# Antibody variants against an Acidovorax Spx/MgsR family transcriptional regulator

The target is an Spx/MgsR family transcriptional regulator from Acidovorax: MKQPQITLYGIPNCDTVKKARAWLTTHGLEHQFHDFKKEGVSAERLATWCSTAGLDKVLNRKGTTWRGLTPTQQESAGQLEHALALMQANTSLIKRPIVEWGSETEAQLTVGFSPETWMKHIQPSA

The starting antibody Fv, with heavy (HC) and light (LC) chains each numbered sequentially, is: VH: EVQLVQSGAEVKKPGESLKISCKGSGYNFTYGFIGWVRQMPGKGLEWMGIILIRYSYTRYSPSFQGQVTISADKSITTAYLQWSSLKASDTAMYYCARFRFLAPSGMKILWGQGTLVTVSS VL: DIVMTQTPLSSPVTLGQPASISCRSSQSVVSSDGRTLLSWLQQRPGQPPRLLIYEVSNRDSGVPDRFSGSGAGTDFTLKISRVEAEDVGVYYCMQDEWFTVTFGGGTKVEIK

Folding the sequences together gives this model.
């Protein structure tokens, strides 16, 4: 049985991303890694993530990059189009890791690393 | 099963208003985008615009900006395409489509069955 | 604005023979994250469009392997290795950029 296609999005030097990638390796799972800093991210992909998980789950409001934004920028990030532009310009504003768990019909999405939640995505259909 | 079911055919006169519908089922309607596509008789496909359901965010093709209104009602999982004043040139087949499934397999497009709109005096 | 140009406009084909459809974009259809968002659609007579190929060469679920897509940059090709009666219809290339979708003009495949 072929494993689902897994794409992990993040920043390679982030501790949580390192733990998540190690978890996949420990469970014998190959994945494609998308480095936000090197490869960027499209507005269409960000919009899809926000539509699925919610803007509040995708937008990282807890780091130094967020705290460095002007109050006007922070307020404008409540509007989807502005938030997408901010995240594209400042990929540190994107929660990480984001994982797309492939399937034959439609990929599933997780935001953040949760071993308990991730076990549900790797179990084969009985 | 994931489905988009559109409202039935319409016969209208120039100047009348019209609102056609596209009802989604079998998936979380707020997850994704509904687009509208026009196909005039014997012609190709034309992009009209899109709505990101969760946020009611719309983006129109320049050719259709100000000509139609795209909207949605999440409570009944339905997207709409609306004209305030129809023209004979609006005679066409109109499709709704669910765009932008999650990658890698999420780039799929699911199409409604179409709504034929005939505008004649 | 991106223009998608398809050739030929009509492709009459003997049953069991190959068909090849070309799509050229006026500019690159590579997204900012490096993916090529070029798709092929099939519209059988009297039917809505159906996705065949996404991201240049990936067949959608249930699409027979006689359909293949290829290309890079601005030039893309859909091939049908052995045309069957059920393949009659119009084929469209499609690109997507930042919520703006552009279709090619269509290529009619018919049995001669």
């Amino acid at each position: 049985m072929k494993q689902p296609q897994i794409t992990l999005y993040g920043i390679p030097n982030c501790d949580t991303v390192k733990k998540a990638r190690a978890w996949l390796t420990t469970h014998g799972l190959e994945h494609q890694f998308h480095d936000f800093k090197k490869e960027g991210v499209s507005a269409e992909r960000l919009a899809t993530w926000c539509s699925t998980a919610g803007l509040d789950k995708v937008l990282n409001r807890k780091g130094t990059t967020w705290r460095g934004l002007t109050p006007t920028q922070q307020e404008s990030a409540g509007q989807l189009e502005h938030a997408l532009a901010l995240m594209q310009a400042n990929t540190s504003l994107i929660k990480r890791p984001i994982v797309e768990w492939g399937s034959e019909t439609e990929a599933q999405l997780t935001v953040g690393f949760s071993p308990e939640t991730w076990m549900k995505h790797i179990q084969p259909s009985a | 099963e994931v489905q988009l079911v559109q409202s039935g055919a319409e016969v209208k006169k120039p100047g009348e208003s019209l609102k056609i519908s596209c009802k989604g089922s079998g998936y979380n309607f707020t997850y994704g985008f509904i687009g509208w596509v026009r196909q005039m008789p014997g012609k190709g496909l034309e992009w009209m615009g899109i709505i990101l359901i969760r946020y009611s965010y719309t983006r129109y093709s320049p050719s259709f900006q100000g000509q139609v209104t795209i909207s949605a009602d999440k409570s009944i999982t339905t997207a709409y395409l609306q004209w305030s004043s129809l023209k004979a040139s609006d005679t066409a087949m109109y499709y709704c489509a669910r765009f932008r499934f999650l990658a890698p397999s999420g780039m799929k497009i699911l199409w409604g069955q179409g709504t034929l709109v005939t505008v004649s005096s | 604005d991106i223009v998608m140009t398809q050739t030929p406009l009509s492709s009459p084909v003997t049953l069991g023979q190959p068909a090849s459809i070309s799509c050229r974009s006026s500019q690159s259809v590579v997204s900012s994250d490096g993916r090529t968002l070029l798709s092929w659609l099939q519209q059988r007579p009297g039917q809505p469009p159906r996705l065949l190929i996404y991201e240049v060469s990936n067949r959608d679920s249930g699409v027979p392997d006689r359909f293949s897509g290829s290309g890079a940059g601005t030039d893309f090709t859909l091939k049908i290795s052995r045309v069957e009666a059920e393949d009659v219809g119009v084929y469209y290339c499609m690109q997507d950029e930042w919520f703006t979708v552009t279709f090619g003009g269509g290529t009619k495949v018919e049995i001669k």

Every structure and effect on binding described here comes from computation, not experiment.

1. Does predicted binding go down after HC Gly32Asn/Arg54Gln? No, it stays about level. HC Arg54 rests against target Ser51 and hydrogen-bonds to its backbone, whereas glutamine finds no lasting contact. HC position 32 has no stable partner before or after. The arginine's bond therefore seems dispensable in this setting, and the starting design remains the running best.

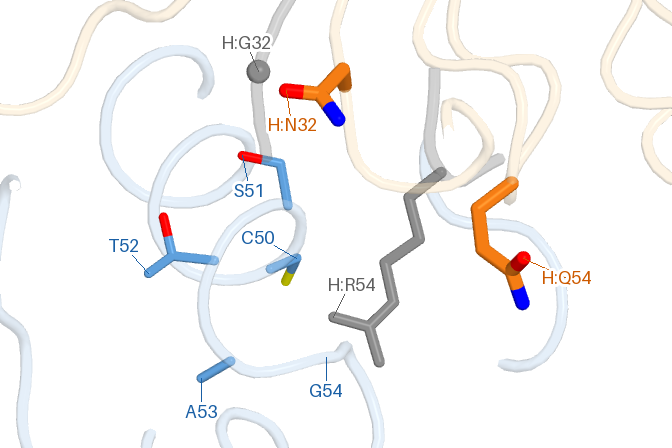
HC Gly32Asn/Arg54Gln near target Cys50 to Gly54, with old side chains gray, new ones orange and target residues blue. Throughout, dashed lines are the polar contacts of just the one model drawn; some don't hold up in repeat predictions, and the text doesn't count them.

2. Is HC Phe33Tyr a favourable change for binding? No, it is predicted to be unfavourable. The phenylalanine, in the first heavy-chain loop, lies against Thr48 on a target helix. Tyrosine does not hold that contact, and HC Leu102 also loses target Gln108. The added hydroxyl may make the ring too long for this spot, and phenylalanine stays.

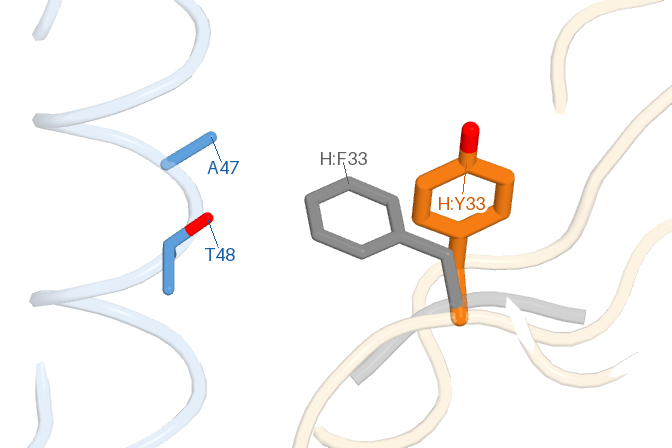
HC Phe33Tyr with target Ala47 and Thr48.

3. Is LC Asp96His a gain, a loss or neutral for binding? A predicted gain. The aspartate, in the third light-chain loop, has no stable partner, while histidine hydrogen-bonds to target Glu44. HC Phe101 also meets Glu44, HC Arg100 bonds to the backbone of target Ala107, and HC Leu102 trades target Gln108 for Glu100. Replacing a negative charge with a hydrogen-bond donor probably suits the acidic Glu44. This mutant becomes the running best.

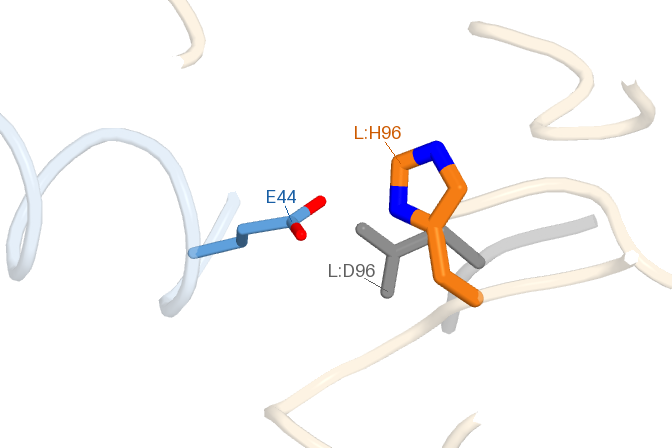
LC Asp96His with target Glu44.

4. Is binding diminished in the HC Ser105Lys/LC Asp33Asn mutant? No, modelled binding is essentially undiminished. HC Ser105 only grazes target Ser103 and Ala107, whereas lysine forms a salt bridge with target Glu39. LC position 33 shifts from target Val41 to Gly40. LC Trp98 and Phe99 gain contacts, but LC Ser32 loses its bond to the target Val41 backbone. These changes may offset one another, and neither substitution is kept.

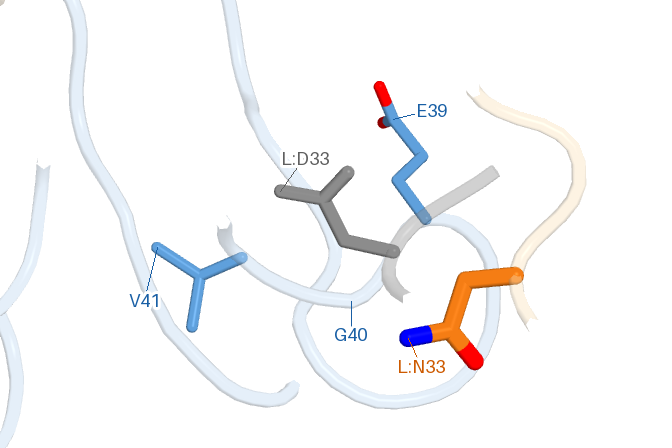
LC Asp33Asn with target Glu39, Gly40 and Val41, the old binder overlaid on the new pose.

5. What does HC Tyr31Phe/Arg54Ile do to predicted affinity? It lowers it sharply. HC Tyr31 leans on target Thr52, which phenylalanine hardly reaches. Isoleucine still touches target Ser51 but cannot reproduce the arginine's hydrogen bonds to the Ser51 and Thr52 backbone. HC Arg100 also loses its bond to target Ala107. Removing both polar groups beside this helix end may be costly, though neither substitution can be blamed alone. Both are dropped.

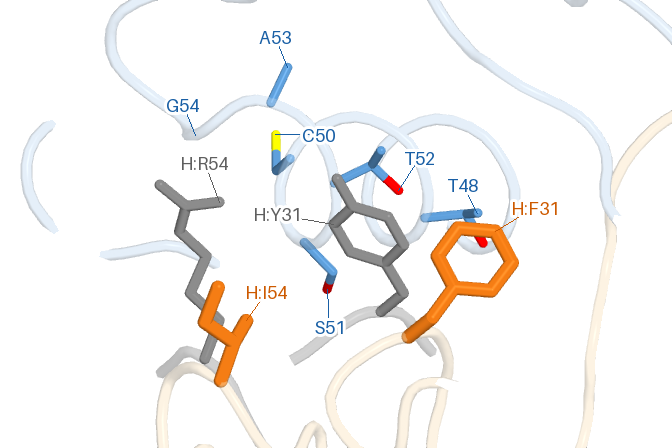
HC Tyr31Phe/Arg54Ile with target Thr48 and Cys50 to Gly54.

6. Is HC Phe101Tyr an upgrade over the running best? No, for computed binding it is a sideways move. Either ring, in the third heavy-chain loop, lies against target Glu44, and the hydroxyl picks up no new partner. Phenylalanine stays.

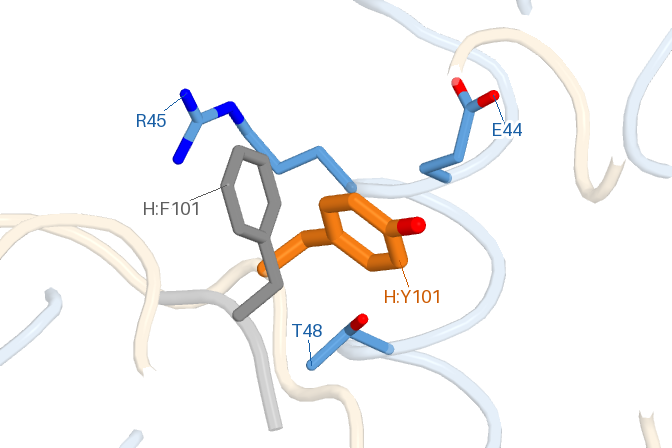
HC Phe101Tyr with target Glu44, Arg45 and Thr48.

7. Does binding fall after HC Phe33Gln/HC Pro104Asn/LC Asp33Thr? No, it is predicted to stay roughly level. HC Gln33 replaces a ring contact on target Ala47 with hydrogen bonds to Thr48 and the Glu44 backbone. HC Asn104 keeps target Gln5 but loses the proline's contacts with Glu100 and Gly102, while LC position 33 moves from target Val41 to Gly40 and Gln88. New polar bonds may compensate for lost packing. The running best is unchanged.

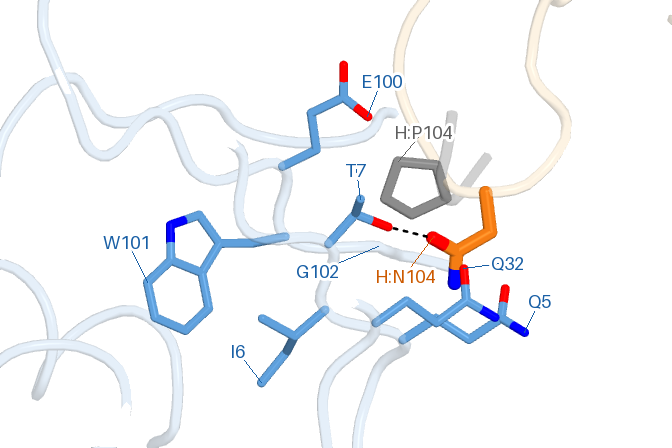
HC Pro104Asn with target residues including Gln5, Glu100 and Gly102.

8. Would HC Leu52Val/Arg54Phe be favourable for binding? Yes, the prediction is favourable. In the second heavy-chain loop, Leu52 only brushes target Ala47, Ser51 and Leu80, whereas the shorter valine settles against Leu80. HC Phe54 stays on target Ser51 without the arginine's hydrogen bonds. Elsewhere, HC Phe33 reaches target Glu44 and LC Trp98 bonds to target Gln88, although some other contacts disappear. A closer hydrophobic fit may explain the gain, and the pair is carried forward.

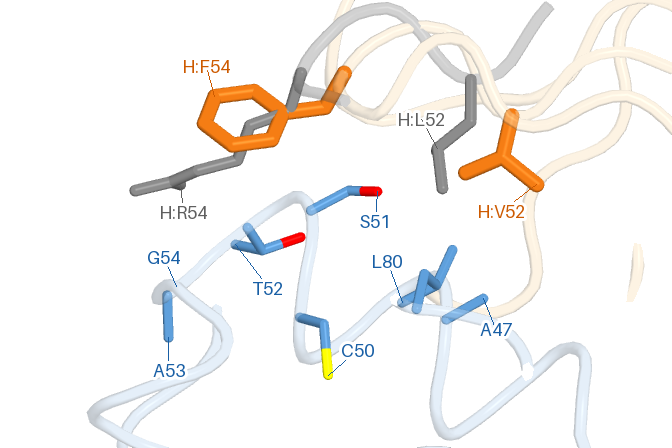
HC Leu52Val/Arg54Phe with target residues including Ala47, Ser51 and Leu80.

9. Should HC Phe54Leu/Tyr55Phe count as a gain, a loss or neutral? A large loss in predicted binding. Leucine still touches target Ser51, and HC Phe55 still lies against target Cys50, Leu55 and Leu80. However, the tyrosine's hydrogen bonds to the backbone of target Cys50 and Leu55 vanish, as does the contact between HC Phe33 and target Glu44. The missing hydroxyl is the likeliest cause, though it is not tested alone. The mutant is set aside.

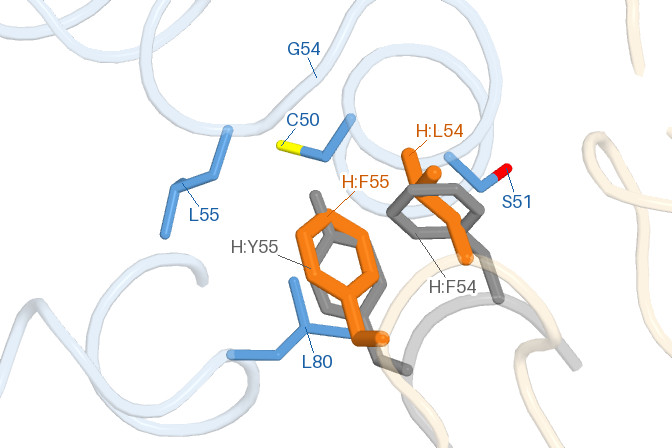
HC Phe54Leu/Tyr55Phe with target Cys50, Ser51, Gly54, Leu55 and Leu80.

10. Does HC Leu102Ile/LC Asp33Asn diminish binding? No, computed binding is about the same. HC Leu102 nestles among target Thr48, Glu100 and Ala107, while isoleucine, which branches nearer the backbone, merely skims target Arg45. LC Asn33 exchanges target Ser42 for Gly40 and adds a hydrogen bond to the Val41 backbone. One change may balance the other, and neither is retained.

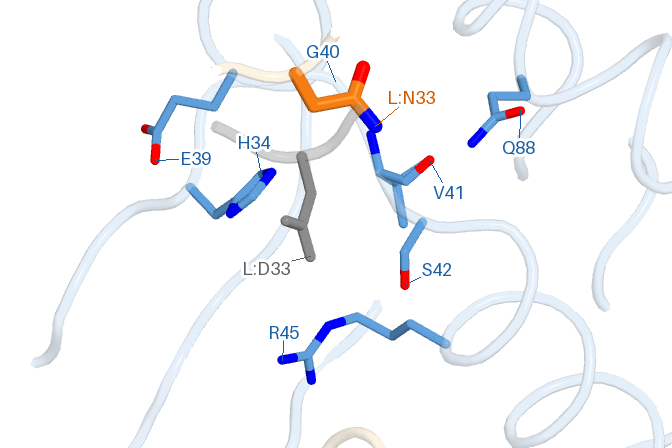
LC Asp33Asn with target residues including Gly40, Val41 and Ser42.

11. What happens to affinity with HC Thr30Arg/Tyr55Asn? It is predicted to fall steeply. Beforehand, HC Thr30 only grazes target Ser51, while HC Tyr55 supplies both ring packing and hydrogen bonds to the target backbone. The mutant cannot be placed reliably on the target, so its contacts are unknown. Asparagine is plausibly too short to replace tyrosine, but the arginine may also contribute. Both are discarded.

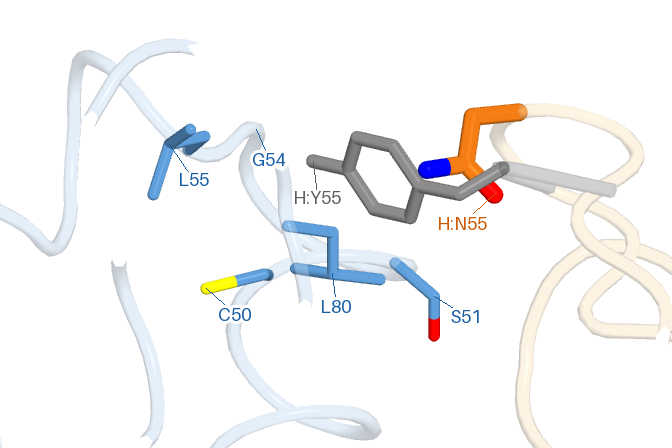
HC Tyr55Asn with target residues including Cys50, Leu55 and Leu80.

12. Is HC Phe54Arg/LC Leu37Ser an upgrade for binding? Yes, it is a predicted upgrade. Arginine keeps the contact with target Ser51 and restores the hydrogen bond to its backbone, while LC His96 gains packing against target Glu44. LC position 37 has no lasting target contact either way, so any effect there is presumably indirect. The credit cannot be divided, and both substitutions enter the running best.

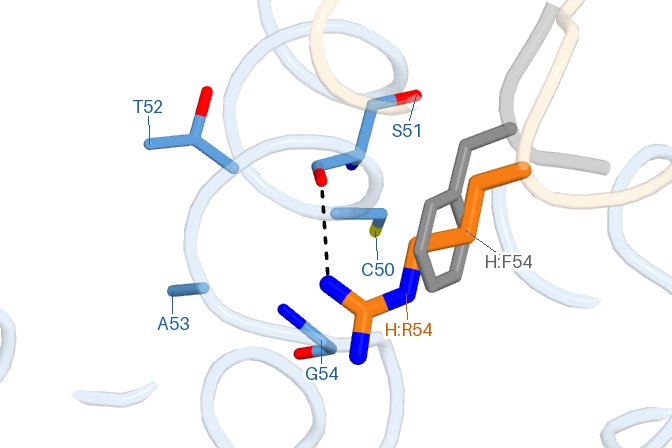
HC Phe54Arg with target Cys50 to Gly54.

13. Does binding go down after HC Arg100Asn/LC Arg35Lys/LC His96Arg? No, it is predicted to go up instead. LC Arg96 keeps the histidine's packing against target Glu44 and adds a salt bridge. LC Arg35 sits near the similarly charged target Arg45, whereas lysine makes no lasting contact. HC Asn100 gives up a salt bridge with target Glu106, but HC Leu102 now touches Glu106 and forms a backbone-to-backbone hydrogen bond with target Ala107. Better charge matching and loop fit may both help, and all three substitutions are kept.

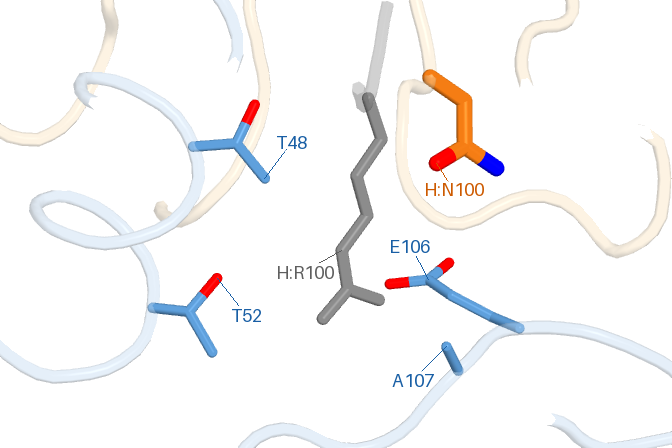
HC Arg100Asn with target Thr48, Thr52, Glu106 and Ala107.

14. Is HC Tyr31Asn/Phe101Tyr favourable for binding? It is predicted to be about neutral. The smaller HC Asn31 keeps target Thr52 but loses Ser51. HC Tyr101 preserves the phenylalanine's contacts and adds packing against target Arg45 and Thr48. The exchange brings no clear benefit, so the running best stands.

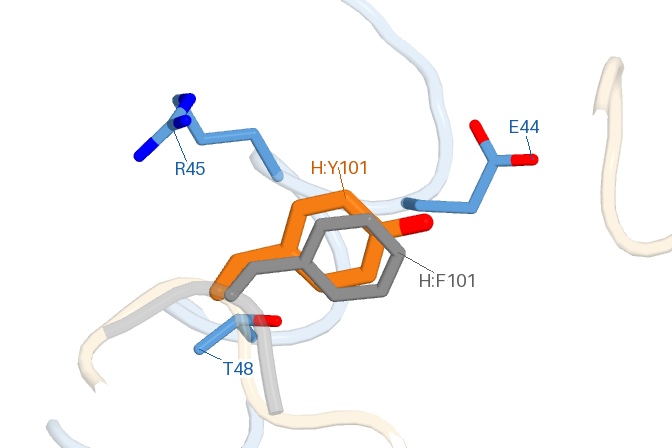
HC Phe101Tyr with target Glu44, Arg45 and Thr48.

15. Is LC Asp33Glu a gain, a loss or neutral? Neutral, in modelled binding. Aspartate touches target Val41 and Ser42. The longer glutamate also reaches target His34, hydrogen-bonds to Ser42 and forms a salt bridge with Arg45. These richer contacts do not explain the flat result, and aspartate stays.

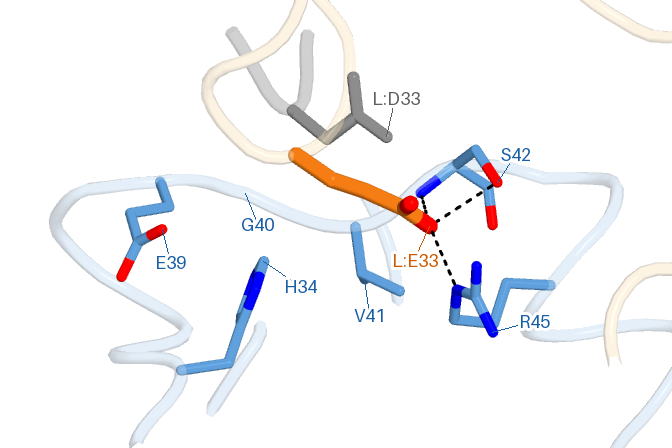
LC Asp33Glu with target residues including His34, Val41, Ser42 and Arg45.

The best design overall is mutant 13, which is predicted to bind far better than the start. It carries HC Leu52Val/Arg100Asn and LC Arg35Lys/Leu37Ser/Asp96Arg: VH: EVQLVQSGAEVKKPGESLKISCKGSGYNFTYGFIGWVRQMPGKGLEWMGIIVIRYSYTRYSPSFQGQVTISADKSITTAYLQWSSLKASDTAMYYCARFNFLAPSGMKILWGQGTLVTVSS VL: DIVMTQTPLSSPVTLGQPASISCRSSQSVVSSDGKTSLSWLQQRPGQPPRLLIYEVSNRDSGVPDRFSGSGAGTDFTLKISRVEAEDVGVYYCMQREWFTVTFGGGTKVEIK

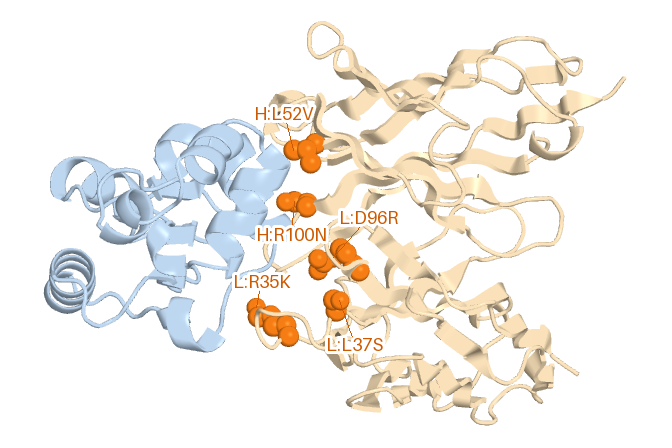
The whole final complex, with the target pale blue, the binder pale orange and side chains that differ from the start as orange spheres.

The predictions favour a binder that meets target Glu44 with a hydrogen-bond donor or positive charge at LC position 96, as histidine or arginine provides. Around it, HC Phe33, HC Phe101, LC Trp98 and LC Phe99 lay aromatic rings against the target helices. HC Leu102 fits between target Thr48 and the Ala107 loop, and HC Arg59 and Arg98 pair with target Glu81 and Glu106, respectively.

Near target Cys50, Leu55 and Leu80, the predictions favour tyrosine at HC position 55, which offers both a ring and a hydroxyl. Valine at HC 52 and arginine at HC 54 accompany it in the best design, although the evidence for all three comes from combined substitutions and the arginine is replaceable in some settings.

They argue against aspartate at LC 96, tyrosine at HC 33, replacing HC Tyr55, and making HC 31 and 54 nonpolar together. Extra salt bridges to target Glu39 or Arg45 come with no clear gain in predicted binding.